The target was a lysozyme inhibitor LprI-like N-terminal domain-containing protein from Pseudomonadota.

Target sequence: MKSLPPALALLAIATLAQAQEPTYNPAYAACMDKAGGVTAGMIDCIGTELATQDRRLNAAYRTLGQNLTPERRQRLQRTQRLWLQYRDANCDFYADPDGGSLARVAANECVLRETTERAAELERLR

Starting antibody Fv, numbered sequentially along each chain: VH: EVQLVQSGAEVKKPGSSVKVSCKASGYPIISSNMHWVRQAPGQGLEWIGEINGRDGTTKYNQKFKDRATLTVDKSTSTAYMELSSLRSEDTAVYYCARARPFDDEYGLDVWGQGTLVTVSS VL: DIQMTQSPSSVSASVGDRVTITCKASQSIDDDLAWYQQKPGKSPKLLIYKVDNLESGVPSRFSDSGSGTDFTLTISSLQPEDFATYFCQQLYSYYTTFGGGTKVEIK

The two are predicted to dock like this:
Amino acid sequence: MKSLPPALALLAIATLAQAQEPTYNPAYAACMDKAGGVTAGMIDCIGTELATQDRRLNAAYRTLGQNLTPERRQRLQRTQRLWLQYRDANCDFYADPDGGSLARVAANECVLRETTERAAELERLR
Amino acid sequence: EVQLVQSGAEVKKPGSSVKVSCKASGYPIISSNMHWVRQAPGQGLEWIGEINGRDGTTKYNQKFKDRATLTVDKSTSTAYMELSSLRSEDTAVYYCARARPFDDEYGLDVWGQGTLVTVSS
Amino acid sequence: DIQMTQSPSSVSASVGDRVTITCKASQSIDDDLAWYQQKPGKSPKLLIYKVDNLESGVPSRFSDSGSGTDFTLTISSLQPEDFATYFCQQLYSYYTTFGGGTKVEIK
Repeated sequence: MKSLPPALALLAIATLAQAQEPTYNPAYAACMDKAGGVTAGMIDCIGTELATQDRRLNAAYRTLGQNLTPERRQRLQRTQRLWLQYRDANCDFYADPDGGSLARVAANECVLRETTERAAELERLR
Repeated sequence: EVQLVQSGAEVKKPGSSVKVSCKASGYPIISSNMHWVRQAPGQGLEWIGEINGRDGTTKYNQKFKDRATLTVDKSTSTAYMELSSLRSEDTAVYYCARARPFDDEYGLDVWGQGTLVTVSS
Repeated sequence: DIQMTQSPSSVSASVGDRVTITCKASQSIDDDLAWYQQKPGKSPKLLIYKVDNLESGVPSRFSDSGSGTDFTLTISSLQPEDFATYFCQQLYSYYTTFGGGTKVEIK
């Protein structure tokens, strides 16, 4: 029986996919600092960044779809509709009516995070 | 459960203004656009405009552009429609209705119960 | 603006009948069309969006067809609860518009 030399043992190191904080425009961090923990200001910052990330998502979706067969494009459309329903239901779960202003911020931030992560996912699939 | 709950019926005099509220529950209001549609007694549906709940940008039917104002208070999940310089022909039921972003979602899938606005002298 | 012409304005039919309602756009709207049902004293209810997409909970007797300018809504076997006014809506342009409505009356 041939033994493998210890120095040539290939470790299949599965690189752990490190969960990354979503990448937002630098203006988002500045906006949040200016809000100073005030709920209405923070939600406005989230809404402004979400408008950007929503455009990014739609662009990624359209570009991915252009490179697909008609059948796969239809499947992508159906998948995206399910994802939208998931995002809305999941993020509404964060809007605990007994959780006060923190729950309201968390629900809005959830929409921004989910949208940004989905945009990045679709960009990777191109 | 996704719901849109509107403020109660109003009786107004000509020349005054009305502001109708629409409280969203069951979803984050910033995740979609809110439309406003009216229906005069015995008539069809007439689109007033829409507001993007994310950034507050608006589109208006040209008929209403100078008199209608759409706003959203994201912290209270409430949309508002204000109509000024009221006339008798503005007597109608006013609806708010939810749509998602136009690229991926179509149609107004949830409607408020309607708010009757009566304009009389 | 894109005009939506709906016909007929009303129809009287018996339970079990097949009812067809048409909606014609003044220019191509691709498949960006929605259908609504409105019962007396109630808010409109979305039936079908973007042609062929039946909203959840809508009975399978409702269907539509068409693309471009000519669209139809079909109720394959009319039921007593289908007494209502039906509206089409184009969502293609910046300024969305509704058809004039079709009142379906049950004999």

All structures and effects described here came from computation, and none was measured in an experiment.

Step 1 was heavy D103→N, at a CDR-H3 aspartate that formed a salt bridge with target R62. Predicted binding was weaker than for the starting design, which remained the running best. The variant could not be placed reliably on the target, so its contacts offered no explanation.

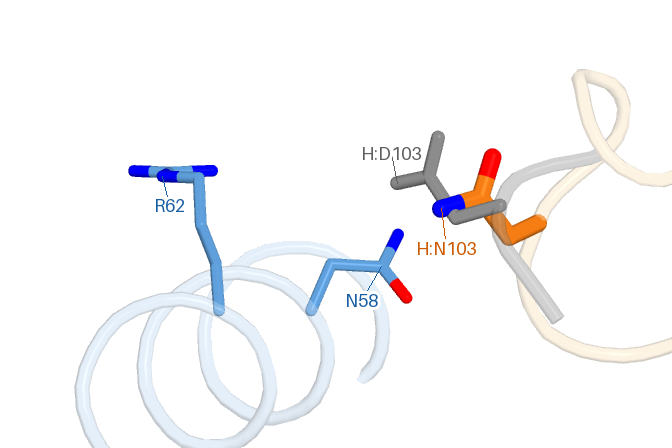
Heavy D103→N near target N58 and R62, with the old side chain in gray, the new one in orange and target residues in blue. Only one of the repeated predictions is pictured each time, with dashes for its possible hydrogen bonds; only those that persist from model to model count as bonds in the text.

Step 2, heavy R54→Q, replaced a CDR-H2 arginine that lay against target L50. The substitution was predicted to impair binding and was dropped. No dependable pose emerged, though glutamine may have lacked the reach or charge suited to a surface that includes target D54.

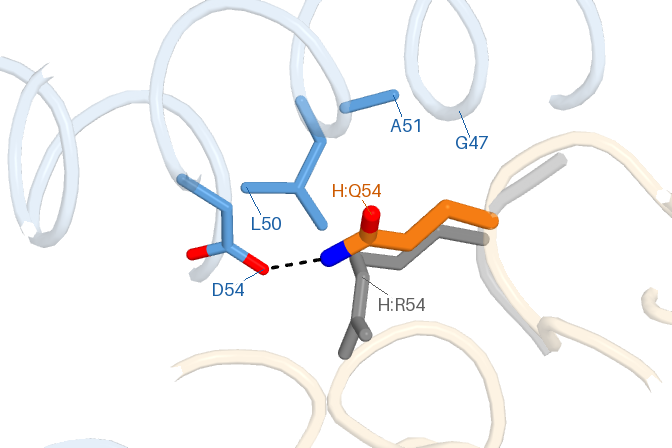
Heavy R54→Q with target G47, L50, A51 and D54.

Step 3 was heavy R100→Y in CDR-H3, where the arginine rested on target L84. This was expected to enhance affinity greatly, and the variant became the running best. The tyrosine kept the L84 contact and both packed against and hydrogen-bonded to target D88. Heavy Y106 also gained contacts with target R81 and L84 and a hydrogen bond to the backbone of target Q77. A ring with a polar tip probably suited the adjacent nonpolar and acidic residues, and may have helped the loop settle along their helix.

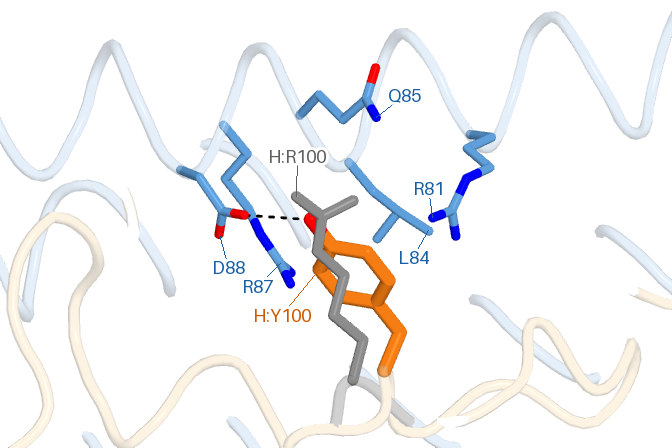
Heavy R100→Y with target R81, L84, Q85, R87 and D88.

Step 4, heavy Y100→L, exchanged the new tyrosine, which touched target L84 and D88, for an aliphatic side chain. The predicted effect was negative, and tyrosine stayed. Leucine reached only L84, and heavy D104 came away from target Y61. Nonpolar contact alone apparently could not replace the ring and its hydrogen bond.

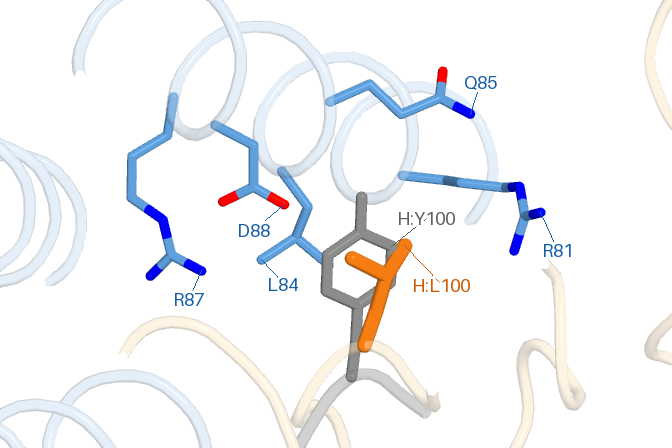
Heavy Y100→L with target R81, L84 and D88.

Step 5 tried heavy Y100→I at the same contact with target L84 and D88. It was expected to reduce affinity and was not kept. Isoleucine lay against target R81 instead, as did heavy D109, while heavy P101 met target L84 and heavy R98 came near the like charge of R81. Heavy R54, K74 and D104 lost their packing against target G47, D44 and Y61, respectively. The branched side chain seemed to have shifted the interface unfavorably.

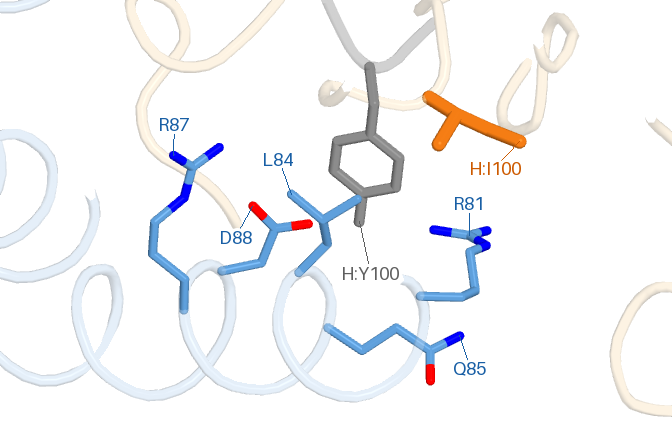
Heavy Y100→I with target R81, L84 and D88.

Step 6 was heavy S31→D in CDR-H1. The serine touched target V111 and had a backbone hydrogen bond with target R87. Predicted binding was much weaker, so serine was retained. The model found no convincing pose, but a new negative charge near target D88 was a plausible cause.

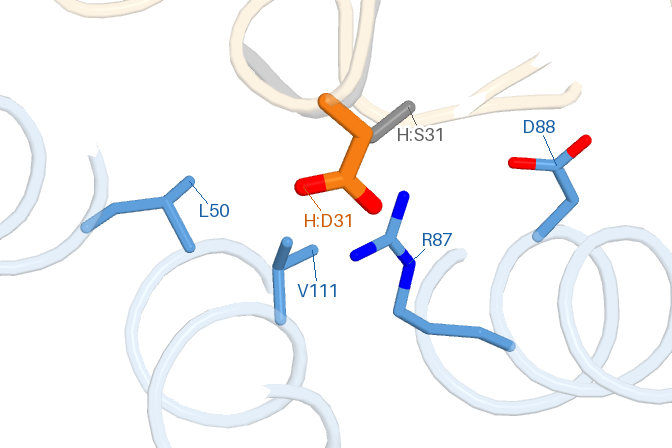
Heavy S31→D, overlaid on the earlier design's pose, with target L50, R87, D88 and V111.

Step 7, heavy I30→Y, changed the neighboring isoleucine, which sat against target L50 and N108. The predicted effect was strongly negative, and the substitution was discarded. The variant's placement was uncertain; the ring may have been too bulky for the space between the target helices.

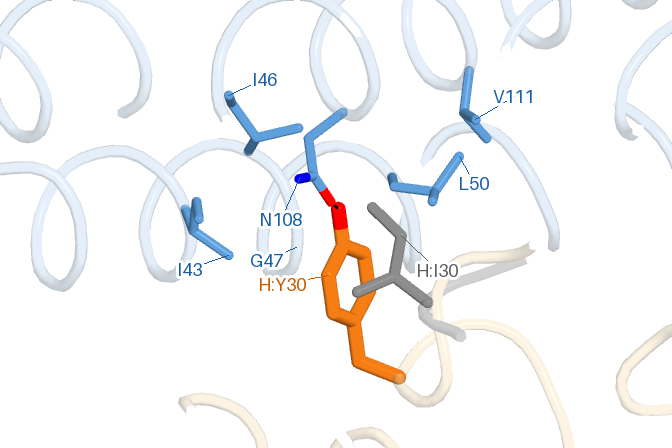
Heavy I30→Y with target I43, I46, G47, L50, N108 and V111.

Step 8 was heavy Y100→N, replacing the tyrosine that covered target L84 and bonded to target D88. It was predicted to impair binding severely, leaving the running best unchanged. Asparagine touched L84 but not D88, and heavy D104 lost target Y61. Leucine had shown the same contacts at a smaller cost, suggesting that nonpolar bulk mattered here.

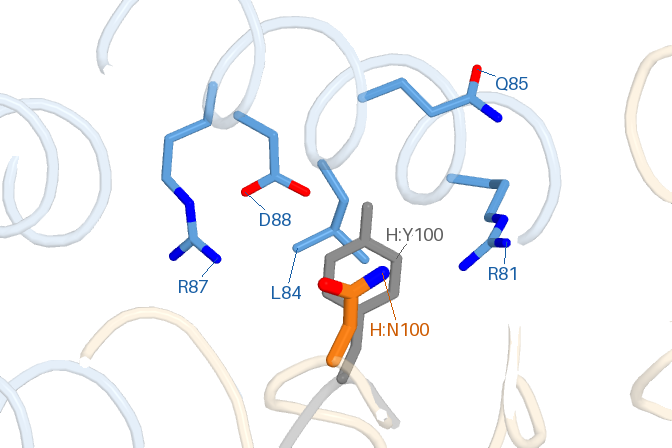
Heavy Y100→N with target R81, L84 and D88.

Step 9, heavy D55→G, removed a CDR-H2 side chain that only grazed target A51. Predicted binding was essentially unchanged, and the substitution was not adopted. Glycine made no lasting contact, and packing was lost between heavy R54 and target D54 and between heavy K74 and target D44. The aspartate probably contributed little.

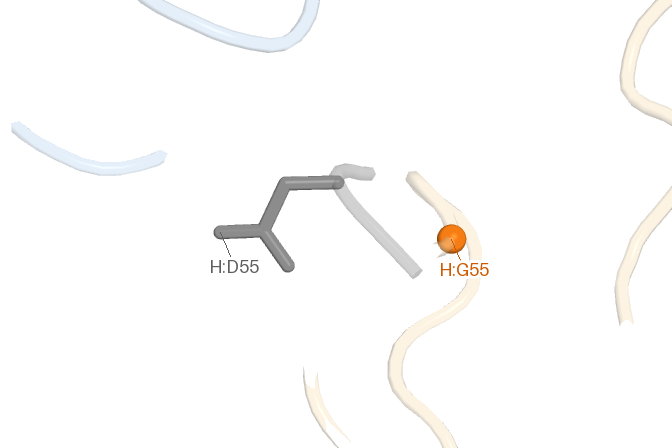
Heavy D55→G, with the old binder overlaid on the new pose and no target residue close enough to draw.

Step 10 was heavy R98→L, at a CDR-H3 arginine salt-bridged to target D88. This was expected to reduce affinity sharply, and arginine stayed. No reliable complex was obtained. Leucine cannot pair with a carboxylate, so loss of the bridge was the likely reason.

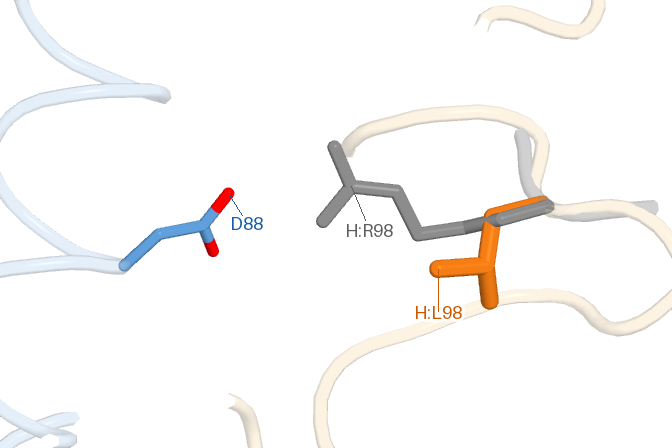
Heavy R98→L, overlaid on the earlier design's pose, with target D88.

Step 11, heavy F102→R, replaced a CDR-H3 ring that contacted target L57, N58 and Q80. The predicted effect was about neutral, and phenylalanine was retained. Arginine kept the N58 contact but approached the positive charge of target R62. Heavy P101 gained target D54, and heavy E105 took over from heavy D104 at target Y61, adding a hydrogen bond. Gains and losses may have cancelled.

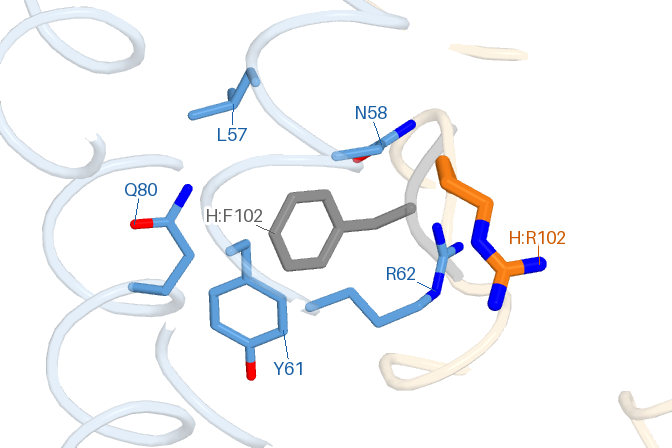
Heavy F102→R with target L57, N58, Y61, R62 and Q80.

Step 12 was light Y49→P, at a framework tyrosine that leaned on target R81. Predicted binding was weaker, and the variant was set aside. Proline had no persistent contact, heavy F102 lost target L57 and N58, and heavy Y106 lost its hydrogen bond to target Q77. Besides touching the target, the tyrosine may have supported CDR-H3.

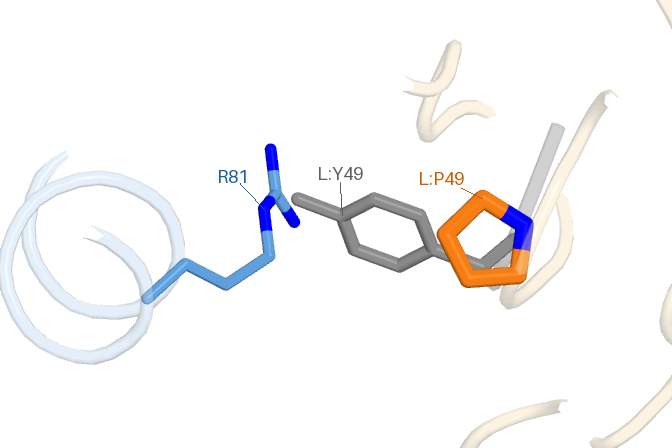
Light Y49→P with target R81.

Step 13, heavy D103→A, shortened the aspartate that packed against target R62 and formed a salt bridge with it. The substitution was predicted to improve binding and joined heavy Y100 in the running best. Alanine made no consistent target contact, so the contacts did not explain the gain. Since asparagine had fared worse in the starting design, a small nonpolar residue may have suited the loop in a way that charge removal alone did not.

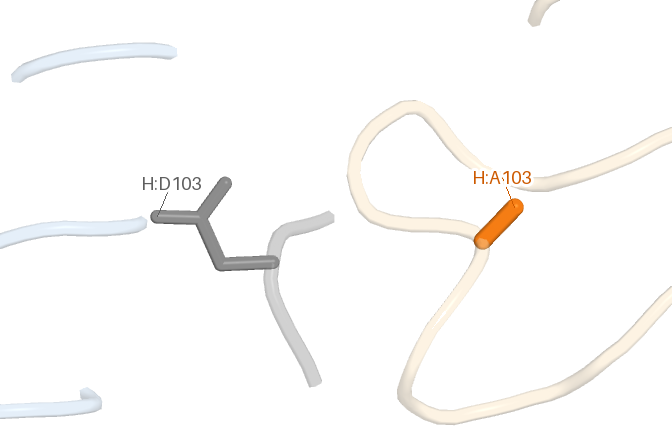
Heavy D103→A, with the old binder overlaid on the new pose and no target residue close enough to draw.

Step 14 was heavy R98→E, reversing the charge of the arginine paired with target D88. Predicted binding was far weaker, and the running best stood. The variant had no trustworthy pose. Together with the leucine result, this suggested a need for positive charge opposite D88, which glutamate would instead repel.

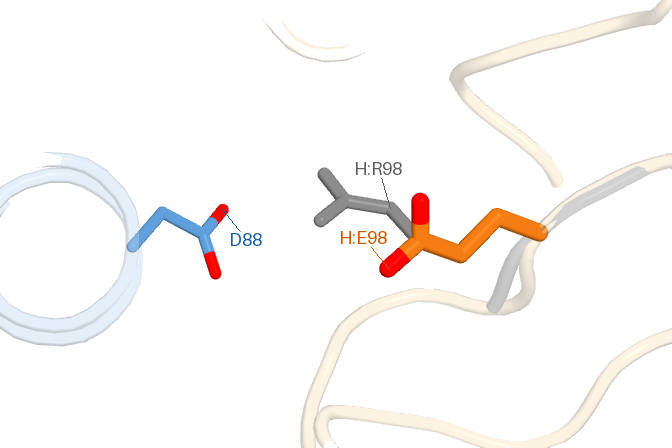
Heavy R98→E, overlaid on the earlier design's pose, with target D88.

Step 15, light L54→N, altered a CDR-L2 leucine with no regular target contact. Affinity was expected to stay much the same, and leucine was kept. Asparagine did not engage the target either, which probably explained the tolerance.

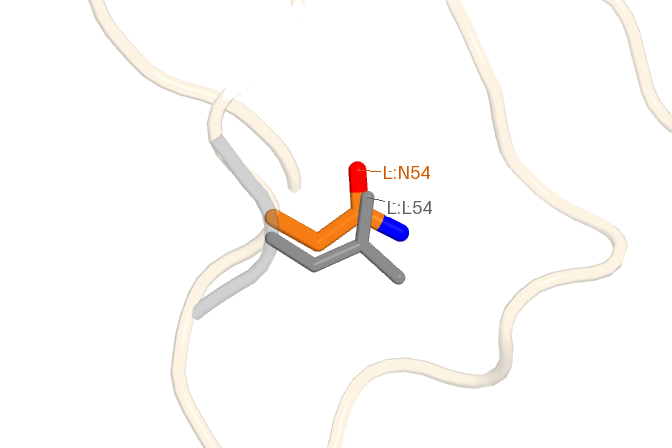
Light L54→N, with no target residue close enough to draw.

Step 16 was heavy E105→S, at a CDR-H3 glutamate that had no stable partner on the target. Little change in binding was predicted, and the substitution was not carried forward. Serine also found no partner, suggesting that this side chain added little to the interface.

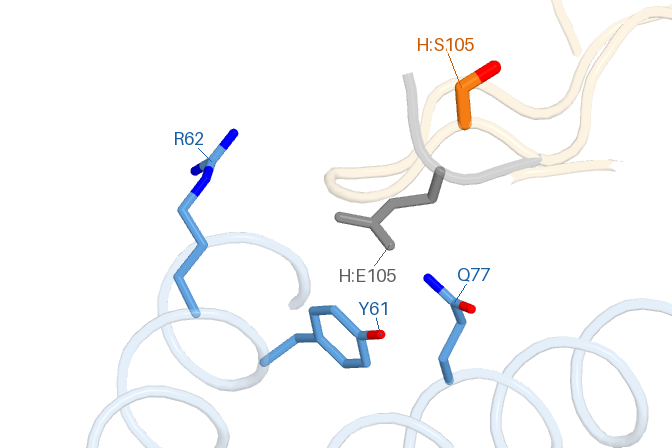
Heavy E105→S with target Y61, R62 and Q77.

The best design overall came from step 13 and carried heavy R100→Y and heavy D103→A. Its predicted binding was far stronger than that of the start, and its interface was modelled with confidence.

Final sequence: VH: EVQLVQSGAEVKKPGSSVKVSCKASGYPIISSNMHWVRQAPGQGLEWIGEINGRDGTTKYNQKFKDRATLTVDKSTSTAYMELSSLRSEDTAVYYCARAYPFADEYGLDVWGQGTLVTVSS VL: DIQMTQSPSSVSASVGDRVTITCKASQSIDDDLAWYQQKPGKSPKLLIYKVDNLESGVPSRFSDSGSGTDFTLTISSLQPEDFATYFCQQLYSYYTTFGGGTKVEIK

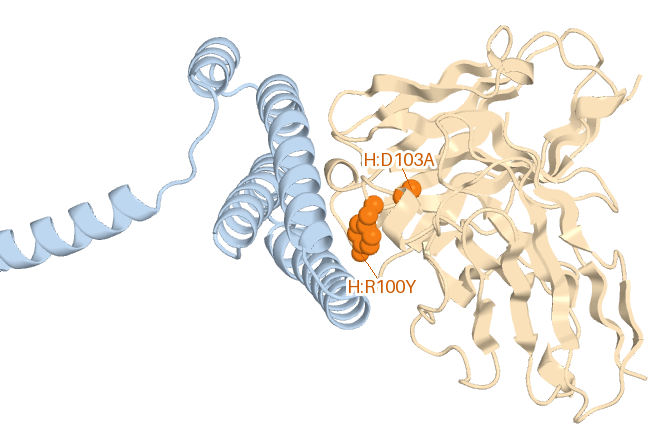
The final complex, with the target in pale blue, the binder in pale orange and the side chains from heavy R100→Y and D103→A as orange spheres.

Taken together, the predictions favored a binder that matched both the charged and nonpolar parts of the target helix bearing Q77, R81, L84 and D88. Tyrosine was the best residue tried at heavy 100, where it covered L84 and hydrogen-bonded to D88, and arginine was preferred at heavy 98 opposite the same aspartate. Light Y49 supplied a ring against target R81. In the final model, heavy Y106 also lay along this helix, and heavy D109 and light E55 formed salt bridges with R81, although those positions were never varied.

Elsewhere, the predictions favored a compact hydrophobic residue at heavy 30 against target L50 and N108, a small neutral one at heavy 31, and arginine at heavy 54, which paired with target D54 in the final model. Alanine was preferred at heavy 103 despite the lost salt bridge, while heavy 55, 102 and 105 and light 54 each tolerated the substitution tried. The changes to avoid were acidic residues near target D88, loss of the arginine at heavy 54 or 98, a smaller side chain at heavy 100, a bulky ring at heavy 30, asparagine at heavy 103 and proline at light 49.